Mutating a minibinder against a RidA family protein

The target is a RidA family protein from Pseudomonadota, or possibly one domain of it: MRKKADASFEDQTRLVLQNIDACLAGAGVSRQHLVSVRVYVTDMNQWPTFNKIYGEWIGDFRPSRAVAGVAELHYGFALEVEAMALAPQA

The starting design is an 88-residue minibinder: MYITVRFRENLDDGGRVFGIVIRIDDPEEFLEDEEEIEEKVERLLRENFPDITEEQLEYIMRRFRRALREAKESGLDSFIFILAYFLQ

In silico complex, binder last:
């Protein structure tokens, strides 16, 4: 059995960002409402790949962003993304 | 307070993409003690995620706790927290 942990970092990045879109939509907001994004990667050689895909994804919005290289993530992840958004008030 | 768990089983025996949304829109709920909020979140995670392991729960709660503290220190009265990762 080939673990999906063998999936390319590009695939993992796109899938995680797509899932953030779904989460934002489920909360009634969109990428424009992001205020903070925090990214953890286990291989900093992959950071340029993440950054290219993220830049295409985030477009002109400028939430704060932090990126950290970590020795390992739980469950063997290559990538984790945390985000904070604010709903527009009436 | 809302918790939505988004889970996609996309991969034969490989991995899954996981996302959790914790939304606290009501300022009265957001004014509760951090400990009270954390207890409610933990309870809702177990309810929305019946198969959650204790390791997964602790991991999510650690990330949430940091985010909640940052939000309160920044003077927010609501927030939407999202945690997304590739789950093996």
């Amino acid at each position: 059995m080939r673990k999906k942990a063998d999936a390319s970092f590009e695939d993992q990045t796109r899938l995680v960002l797509q899932n953030i879109d779904a989460c934002l939509a489920g909360a009634g907001v969109s990428r424009q409402h992001l205020v903070s994004v925090r990214v953890y990667v286990t291989d900093m050689n992959q950071w340029p790949t993440f950054n290219k895909i993220y830049g295409e994804w985030i477009g002109d919005f400028r939430p704060s962003r932090a990126v950290a290289g970590v020795a390992e993530l739980h469950y063997g992840f290559a990538l984790e993304v945390e985000a904070m958004a604010l709903a527009p008030q009436a | 307070m809302y918790i939505t768990v988004r889970f996609r089983e996309n991969l034969d025996d490989g991995g899954r993409v996981f996302g959790i949304v914790i939304r606290i829109d009501d300022p009265e709920e957001f004014l509760e003690d951090e400990e009270e909020i954390e207890e409610k979140v933990e309870r809702l995670l177990r309810e929305n995620f019946p198969d959650i392991t204790e390791e997964q729960l602790e991991y999510i709660m650690r990330r949430f706790r940091r985010a909640l503290r940052e939000a309160k220190e920044s003077g927010l009265d609501s927030f939407i927290f999202i945690l997304a990762y590739f789950l093996q």

All structures and binding outcomes here come from computer predictions, not measurements.

Problem: Do alanine in place of binder Arg8 and leucine in place of Ser78 improve recognition of the target?

Solution: No, predicted recognition worsens, so the starting design stays. Strand residue 8 loses its faint contact with target Gln18 and Asn19, while loop residue 78 moves from grazing target Leu86 to resting against Ala87 and Gln89. These small changes do not explain the decline.

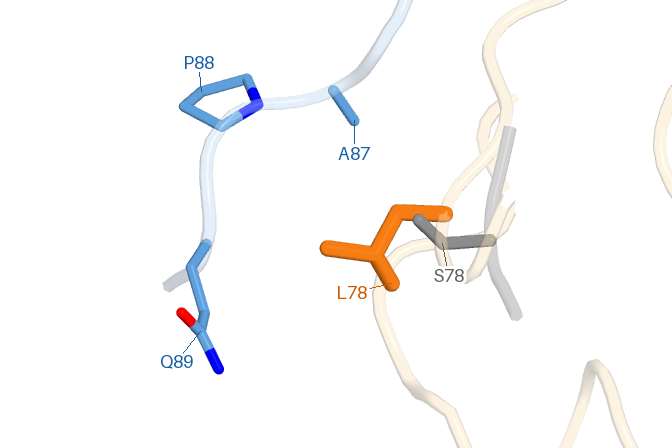
Leucine in place of Ser78 near target Ala87, Pro88 and Gln89, with the old side chain gray, the new one orange and target residues blue. Here and below, any dashes link polar atoms that lie close in one sampled model; only those that persist from model to model count as bonds in the text.

Problem: Would you keep or drop serine in place of binder Phe79 with valine in place of Tyr85?

Solution: Drop the pair; predicted binding suffers. Both sit on the binder's third strand. Val85 still meets target Phe77 and Glu80, but small, polar Ser79 gives up the contact with target Met84. The pose shifts and the binder's third helix loses contacts, perhaps because the smaller side chains support it less well.

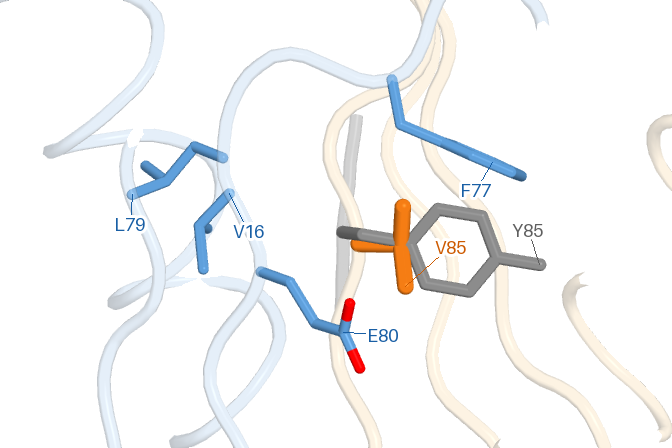
Valine in place of Tyr85, with target Val16, Phe77, Leu79 and Glu80.

Problem: Do phenylalanine in place of Leu76 and asparagine in place of Ser78 make a better binder?

Solution: Yes, it is predicted to be better, and it becomes the best design so far. Both are loop residues. Leu76 reached only target Leu86, whereas the larger ring also covers Val35 and Met84, a hydrophobic patch. Asn78 settles against target Leu86 and hydrogen-bonds to the backbone of Ala87. Either mutation could contribute.

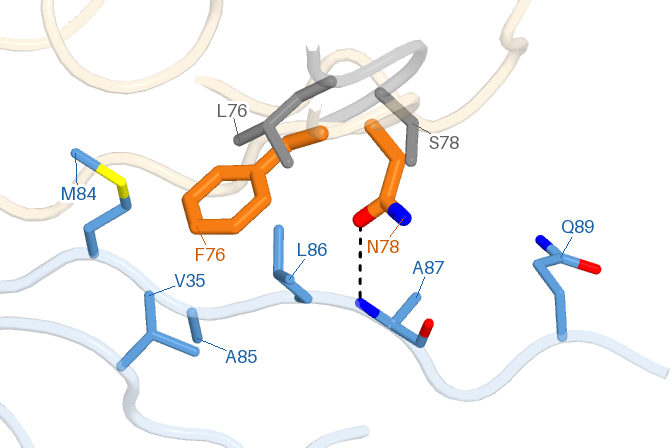
Phenylalanine in place of Leu76 and asparagine in place of Ser78, with target Val35, Met84, Leu86 and Ala87.

Problem: Would I regret ordering tryptophan in place of binder Arg6 with alanine in place of Gly19?

Solution: Not really; predicted binding is about unchanged, though neither mutation is carried forward. On the first strand, Trp6 keeps arginine's contact with target Cys23 but loses Ala22. On the second, Ala19 only skims target Asn19 and Cys23, as glycine did. The added bulk finds nothing new to hold.

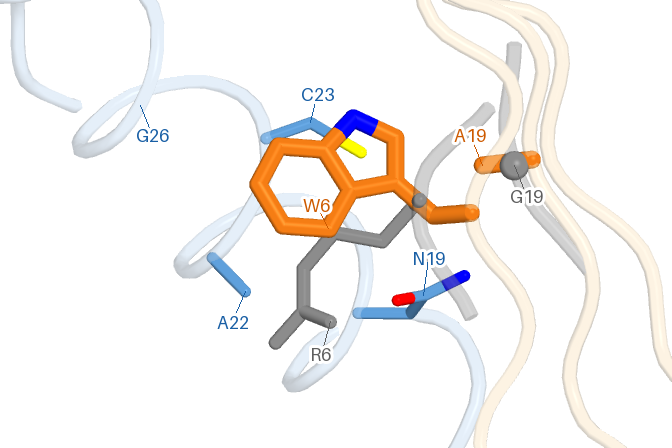
Tryptophan in place of Arg6 and alanine in place of Gly19, with target Asn19, Ala22, Cys23 and Gly26.

Problem: How does binding compare with methionine in place of binder Tyr59 and isoleucine in place of Ala67?

Solution: It is predicted to be weaker than in the best design so far, so both are discarded. On the third helix, Tyr59 lay against target His74 and hydrogen-bonded to Glu80. Methionine has no hydroxyl for that bond and meets target Tyr75 and Phe77 instead. Ile67 makes firmer contact with target Met84, but the lost polar contact may matter more.

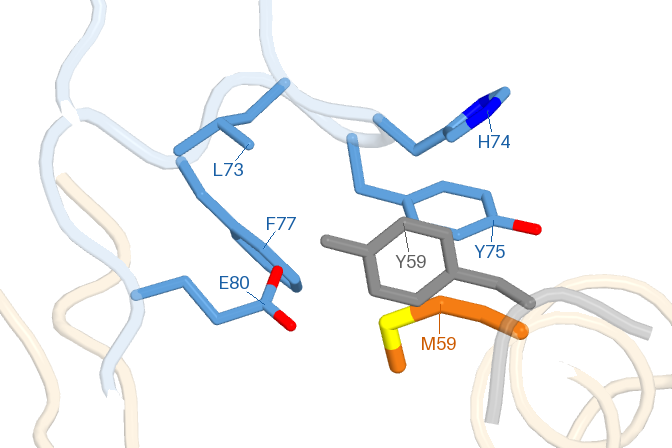
Methionine in place of Tyr59, with target His74, Tyr75, Phe77 and Glu80.

Problem: Do asparagine in place of binder Asp13 and alanine in place of Ile80 improve recognition?

Solution: No; predicted recognition is essentially unaffected, and neither is kept. Asn13, in a loop, picks up target Ala7. On the third strand, Ala80 loses isoleucine's contacts with target Ala27, Val29, Ala85 and Ala87 but retains the backbone hydrogen bonding to Ala85. The backbone may count most here, unless Asn13 offsets a loss.

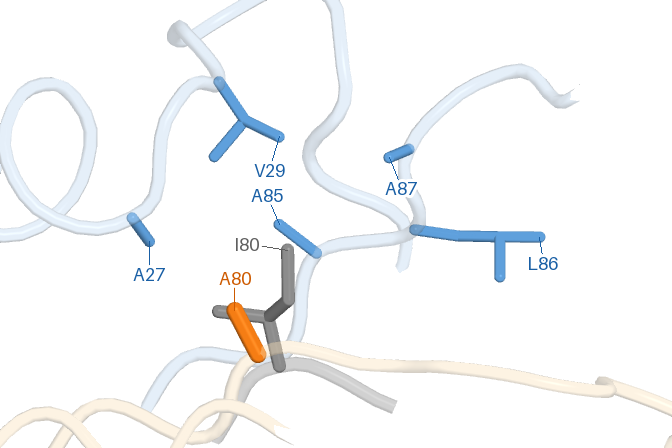
Alanine in place of Ile80, with target Ala27, Val29, Ala85 and Ala87.

Problem: Would you keep or drop leucine in place of binder Asp12 with isoleucine in place of Phe76?

Solution: Drop them; modelled binding suffers. Loop residue 12 trades target Lys4 for Leu15. Ile76 reaches only target Leu86, losing Val35 and Met84, which suggests that a shorter, branched side chain cannot span this patch.

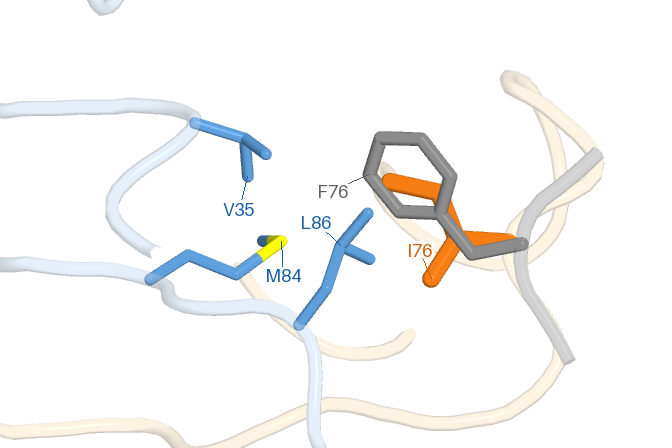
Isoleucine in place of Phe76, with target Val35, Met84 and Leu86.

Problem: Do tyrosine in place of Asp12 and alanine in place of Leu87 make a better binder than the best design so far?

Solution: No, they are predicted to be on par, so nothing is adopted. Ala87, ending the third strand, keeps target Phe77 but loses Tyr75. Tyr12 trades target Lys4 for Leu15, just as leucine did, which points toward Ile76 as the likelier problem in the previous trial.

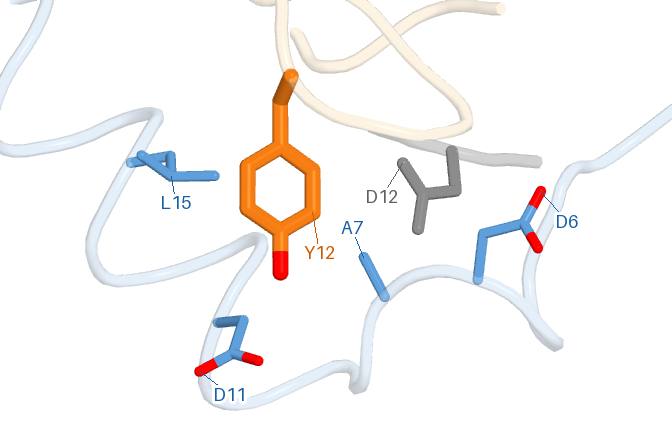
Tyrosine in place of Asp12, with the old binder laid onto the new pose, near target Asp6, Ala7, Asp11 and Leu15.

Problem: Would I regret ordering tyrosine in place of binder Phe76 with lysine in place of Asn78?

Solution: Probably; predicted binding gets worse, and the pair is set aside. Tyr76 covers the same target Val35, Met84 and Leu86, while Lys78 only brushes the target and loses the hydrogen bond to its Ala87 backbone. That loss is a plausible cause, although tyrosine's hydroxyl may also suit the hydrophobic patch poorly.

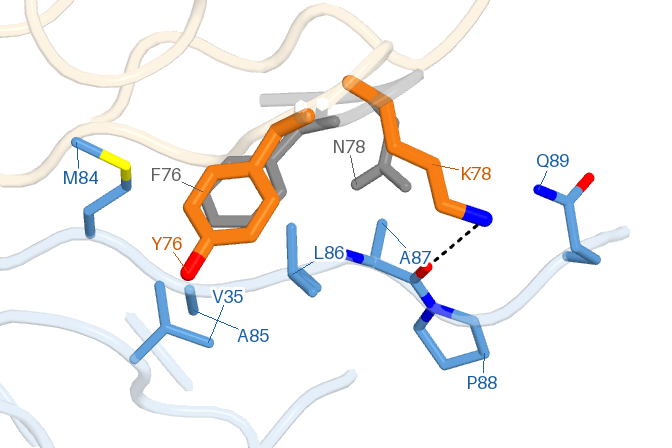
Tyrosine in place of Phe76 and lysine in place of Asn78, with target Val35, Met84, Leu86 and Ala87.

Problem: How does binding compare with glycine in place of both Ala67 and Ala84 of the binder?

Solution: It is expected to match the best design so far, which stays. Helix residue 67 hardly reaches target Met84 either way. On the third strand, Gly84 loses contact with target Ile20 but preserves the backbone pairing with Val81, so alanine's methyl group seems to add little.

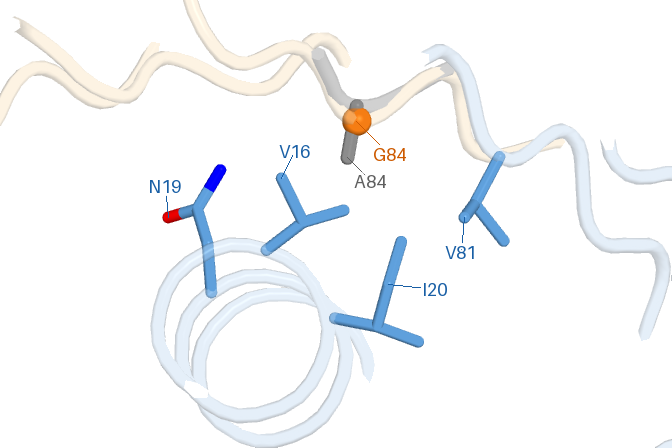
Glycine in place of Ala84, with target Val16, Asn19, Ile20 and Val81.

Problem: Do methionine in place of binder Gln56, leucine in place of Phe79 and valine in place of Ala84 improve recognition?

Solution: Yes, predicted recognition improves, and all three are carried forward. On the third helix, Met56 keeps the backbone hydrogen bond to target Tyr75 and adds contact with Phe77. Binder Leu79 still meets target Met84. Val84, well suited to a strand, reaches target Val16 and Asn19 as well as Ile20. Fuller hydrophobic packing probably helps, but no single mutation can be credited.

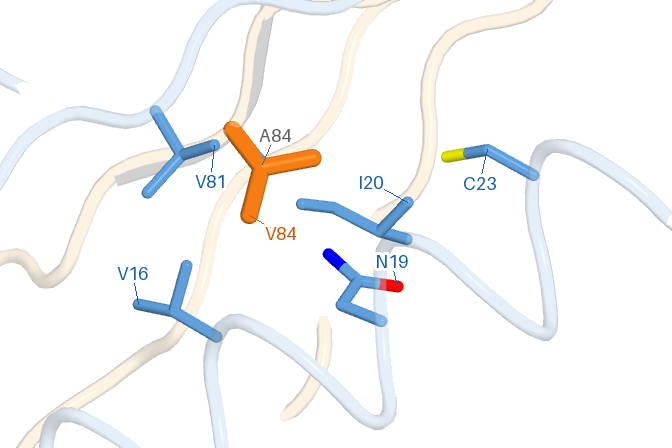
Valine in place of Ala84, with target Val16, Asn19, Ile20 and Val81.

Problem: Would you keep or drop phenylalanine in place of binder Arg63, isoleucine in place of Leu79 and asparagine in place of Gln88?

Solution: Drop them; predicted binding suffers. On the third helix, Arg63 formed salt bridges with target Glu80 and Glu82, whereas phenylalanine puts an uncharged ring against those acids, a likely penalty. Ile79 still meets target Met84, but the shorter Asn88, at the binder's tail, loses the hydrogen bond to target Asp6.

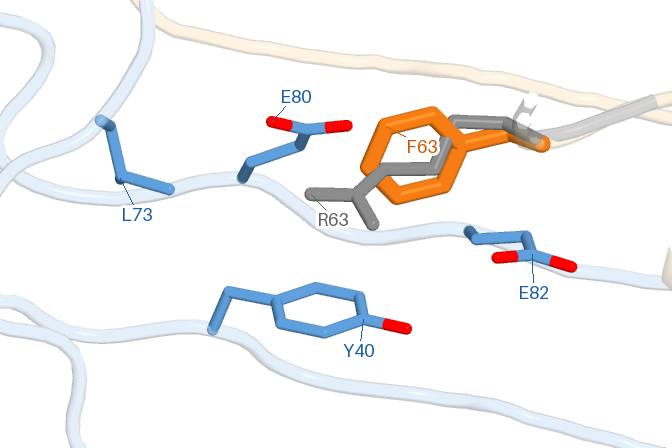
Phenylalanine in place of Arg63, with target Tyr40, Leu73, Glu80 and Glu82.

Problem: Do glutamate in place of Asp25 and isoleucine in place of Phe86 make a better binder than the best design so far?

Solution: No, they are on par in the prediction, and neither is retained. The longer Glu25 reaches target Ala87 from its loop. On the third strand, Ile86 exchanges target Ala7 for Val16, keeping Gln12 and the backbone pairing with target Leu79. Either hydrophobic side chain appears to serve.

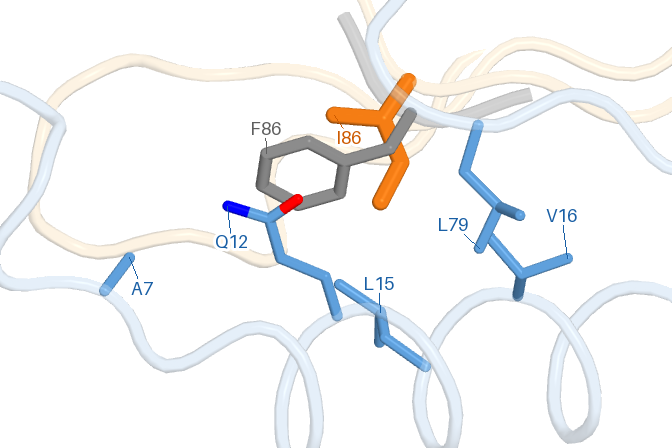
Isoleucine in place of Phe86, with target Ala7, Gln12, Val16 and Leu79.

Problem: Would I regret ordering glutamine in place of binder Glu70 with tyrosine in place of Leu79?

Solution: Probably; predicted binding gets much worse, so both are rejected. Gln70, on the third helix, rests against target Met84 and lacks the negative charge that lay near target Arg38. Tyr79 meets target Met84 as leucine did. Binder Asp13 and Thr53 lose hydrogen bonds to the target, but the contacts do not clearly explain so large a decline.

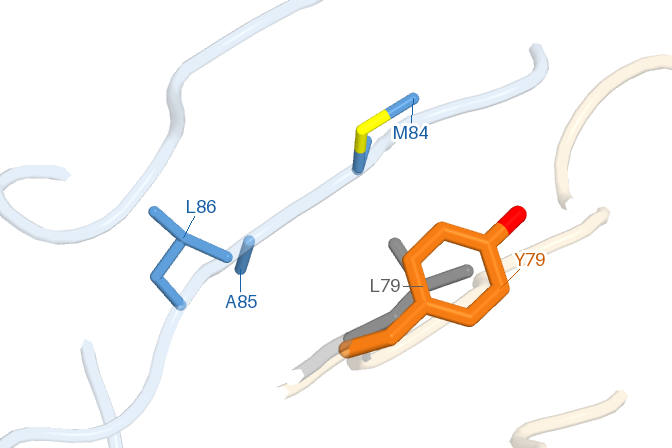
Tyrosine in place of Leu79, with target Met84, Ala85 and Leu86.

Problem: How does binding compare with glycine in place of binder Asp13 and tyrosine in place of Phe81?

Solution: It is predicted to be tighter, making this the best design so far. On the third strand, Phe81 scarcely met the target, whereas Tyr81 lies against target Glu82 and hydrogen-bonds to it, as its added hydroxyl allows. Gly13 gives up a hydrogen bond to the backbone of target Ala7, and binder Gln88 gains one there. Binder Arg63 loses its salt bridge to target Glu82. Tyrosine is an appealing explanation, but it is not tested alone.

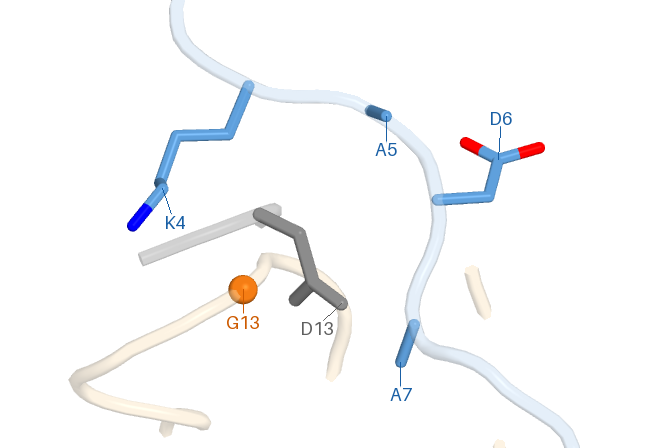
Glycine in place of Asp13, with target Lys4, Ala5, Asp6 and Ala7.

Problem: Do histidine in place of binder Gly15 and methionine in place of Tyr85 improve recognition?

Solution: No; modelled recognition is about the same, so neither is kept. His15, on the second strand, reaches target Lys4 and Phe77 where glycine made no lasting contact. Met85 keeps target Glu80 but loses Phe77, as does binder Met56. Gains and losses may cancel.

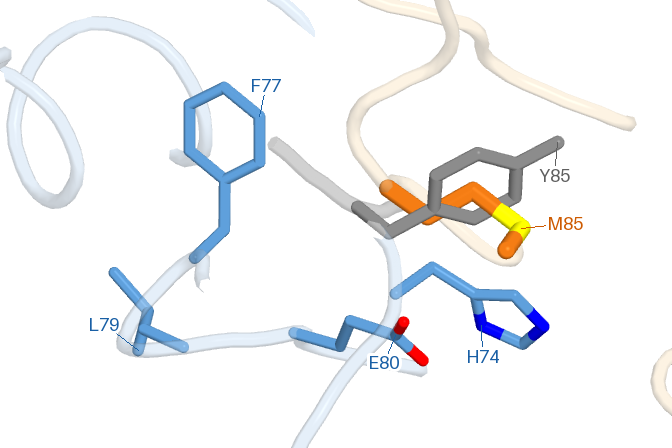
Methionine in place of Tyr85, with target His74, Phe77, Leu79 and Glu80.

Problem: Would you keep or drop alanine in place of binder Arg66 with phenylalanine in place of Leu83?

Solution: Drop them; predicted binding suffers badly. On the third helix, Arg66 formed a salt bridge with target Glu82, despite lying near the like charge of Arg38, and alanine makes no stable contact. On the third strand, Phe83 keeps target Glu82 but loses Glu80. The missing charge, the bulky ring or both could be responsible.

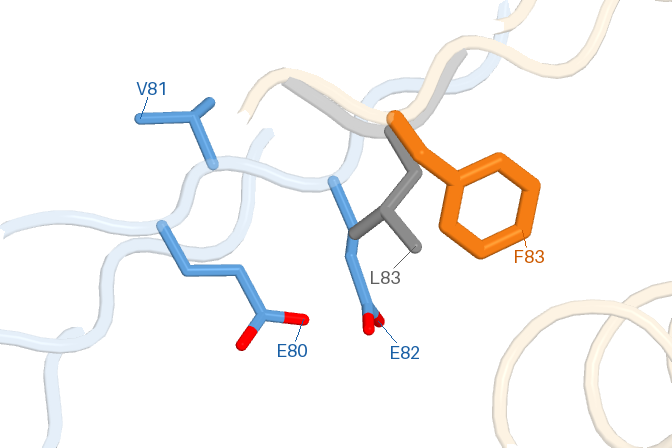
Phenylalanine in place of Leu83, with target Glu80, Val81 and Glu82.

The best design overall carries Gly13, Met56, Phe76, Asn78, Leu79, Tyr81 and Val84. It is predicted to bind far better than the starting design, with a confidently modelled interface: MYITVRFRENLDGGGRVFGIVIRIDDPEEFLEDEEEIEEKVERLLRENFPDITEEMLEYIMRRFRRALREAKESGFDNLIYILVYFLQ

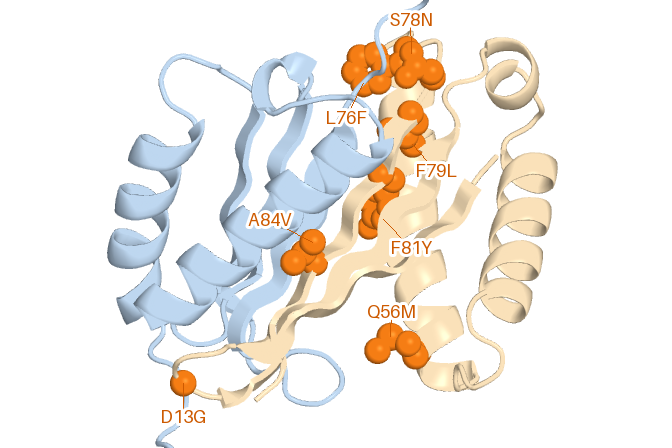
The final complex, with the target pale blue, the binder pale orange and side chains that differ from the start as orange spheres.

The predictions favor a binder strand that pairs with the target's, through binder positions 80, 82, 84 and 86 and target Ala85, Ala83, Val81 and Leu79. Hydrophobic side chains suit these positions, with valine at 84 reaching the target's helix, though 80 tolerates alanine and 86 isoleucine.

Around target Glu80 and Glu82, they favor positive charges and hydrogen-bond donors: binder Arg63, Arg66, Tyr59 and Tyr81. On either side, they favor hydrophobic cover, from binder Phe76 and Leu79 near target Val35, Met84 and Leu86, and from binder Met56 near target Tyr75 and Phe77. Binder Asn78 adds a hydrogen bond to the target's backbone.

Because mutations come in groups, these preferences are inferences. The predictions argue against hydrophobic replacements at binder 59, 63 or 66, isoleucine at 76, lysine or leucine at 78, serine or tyrosine at 79, and phenylalanine at 83.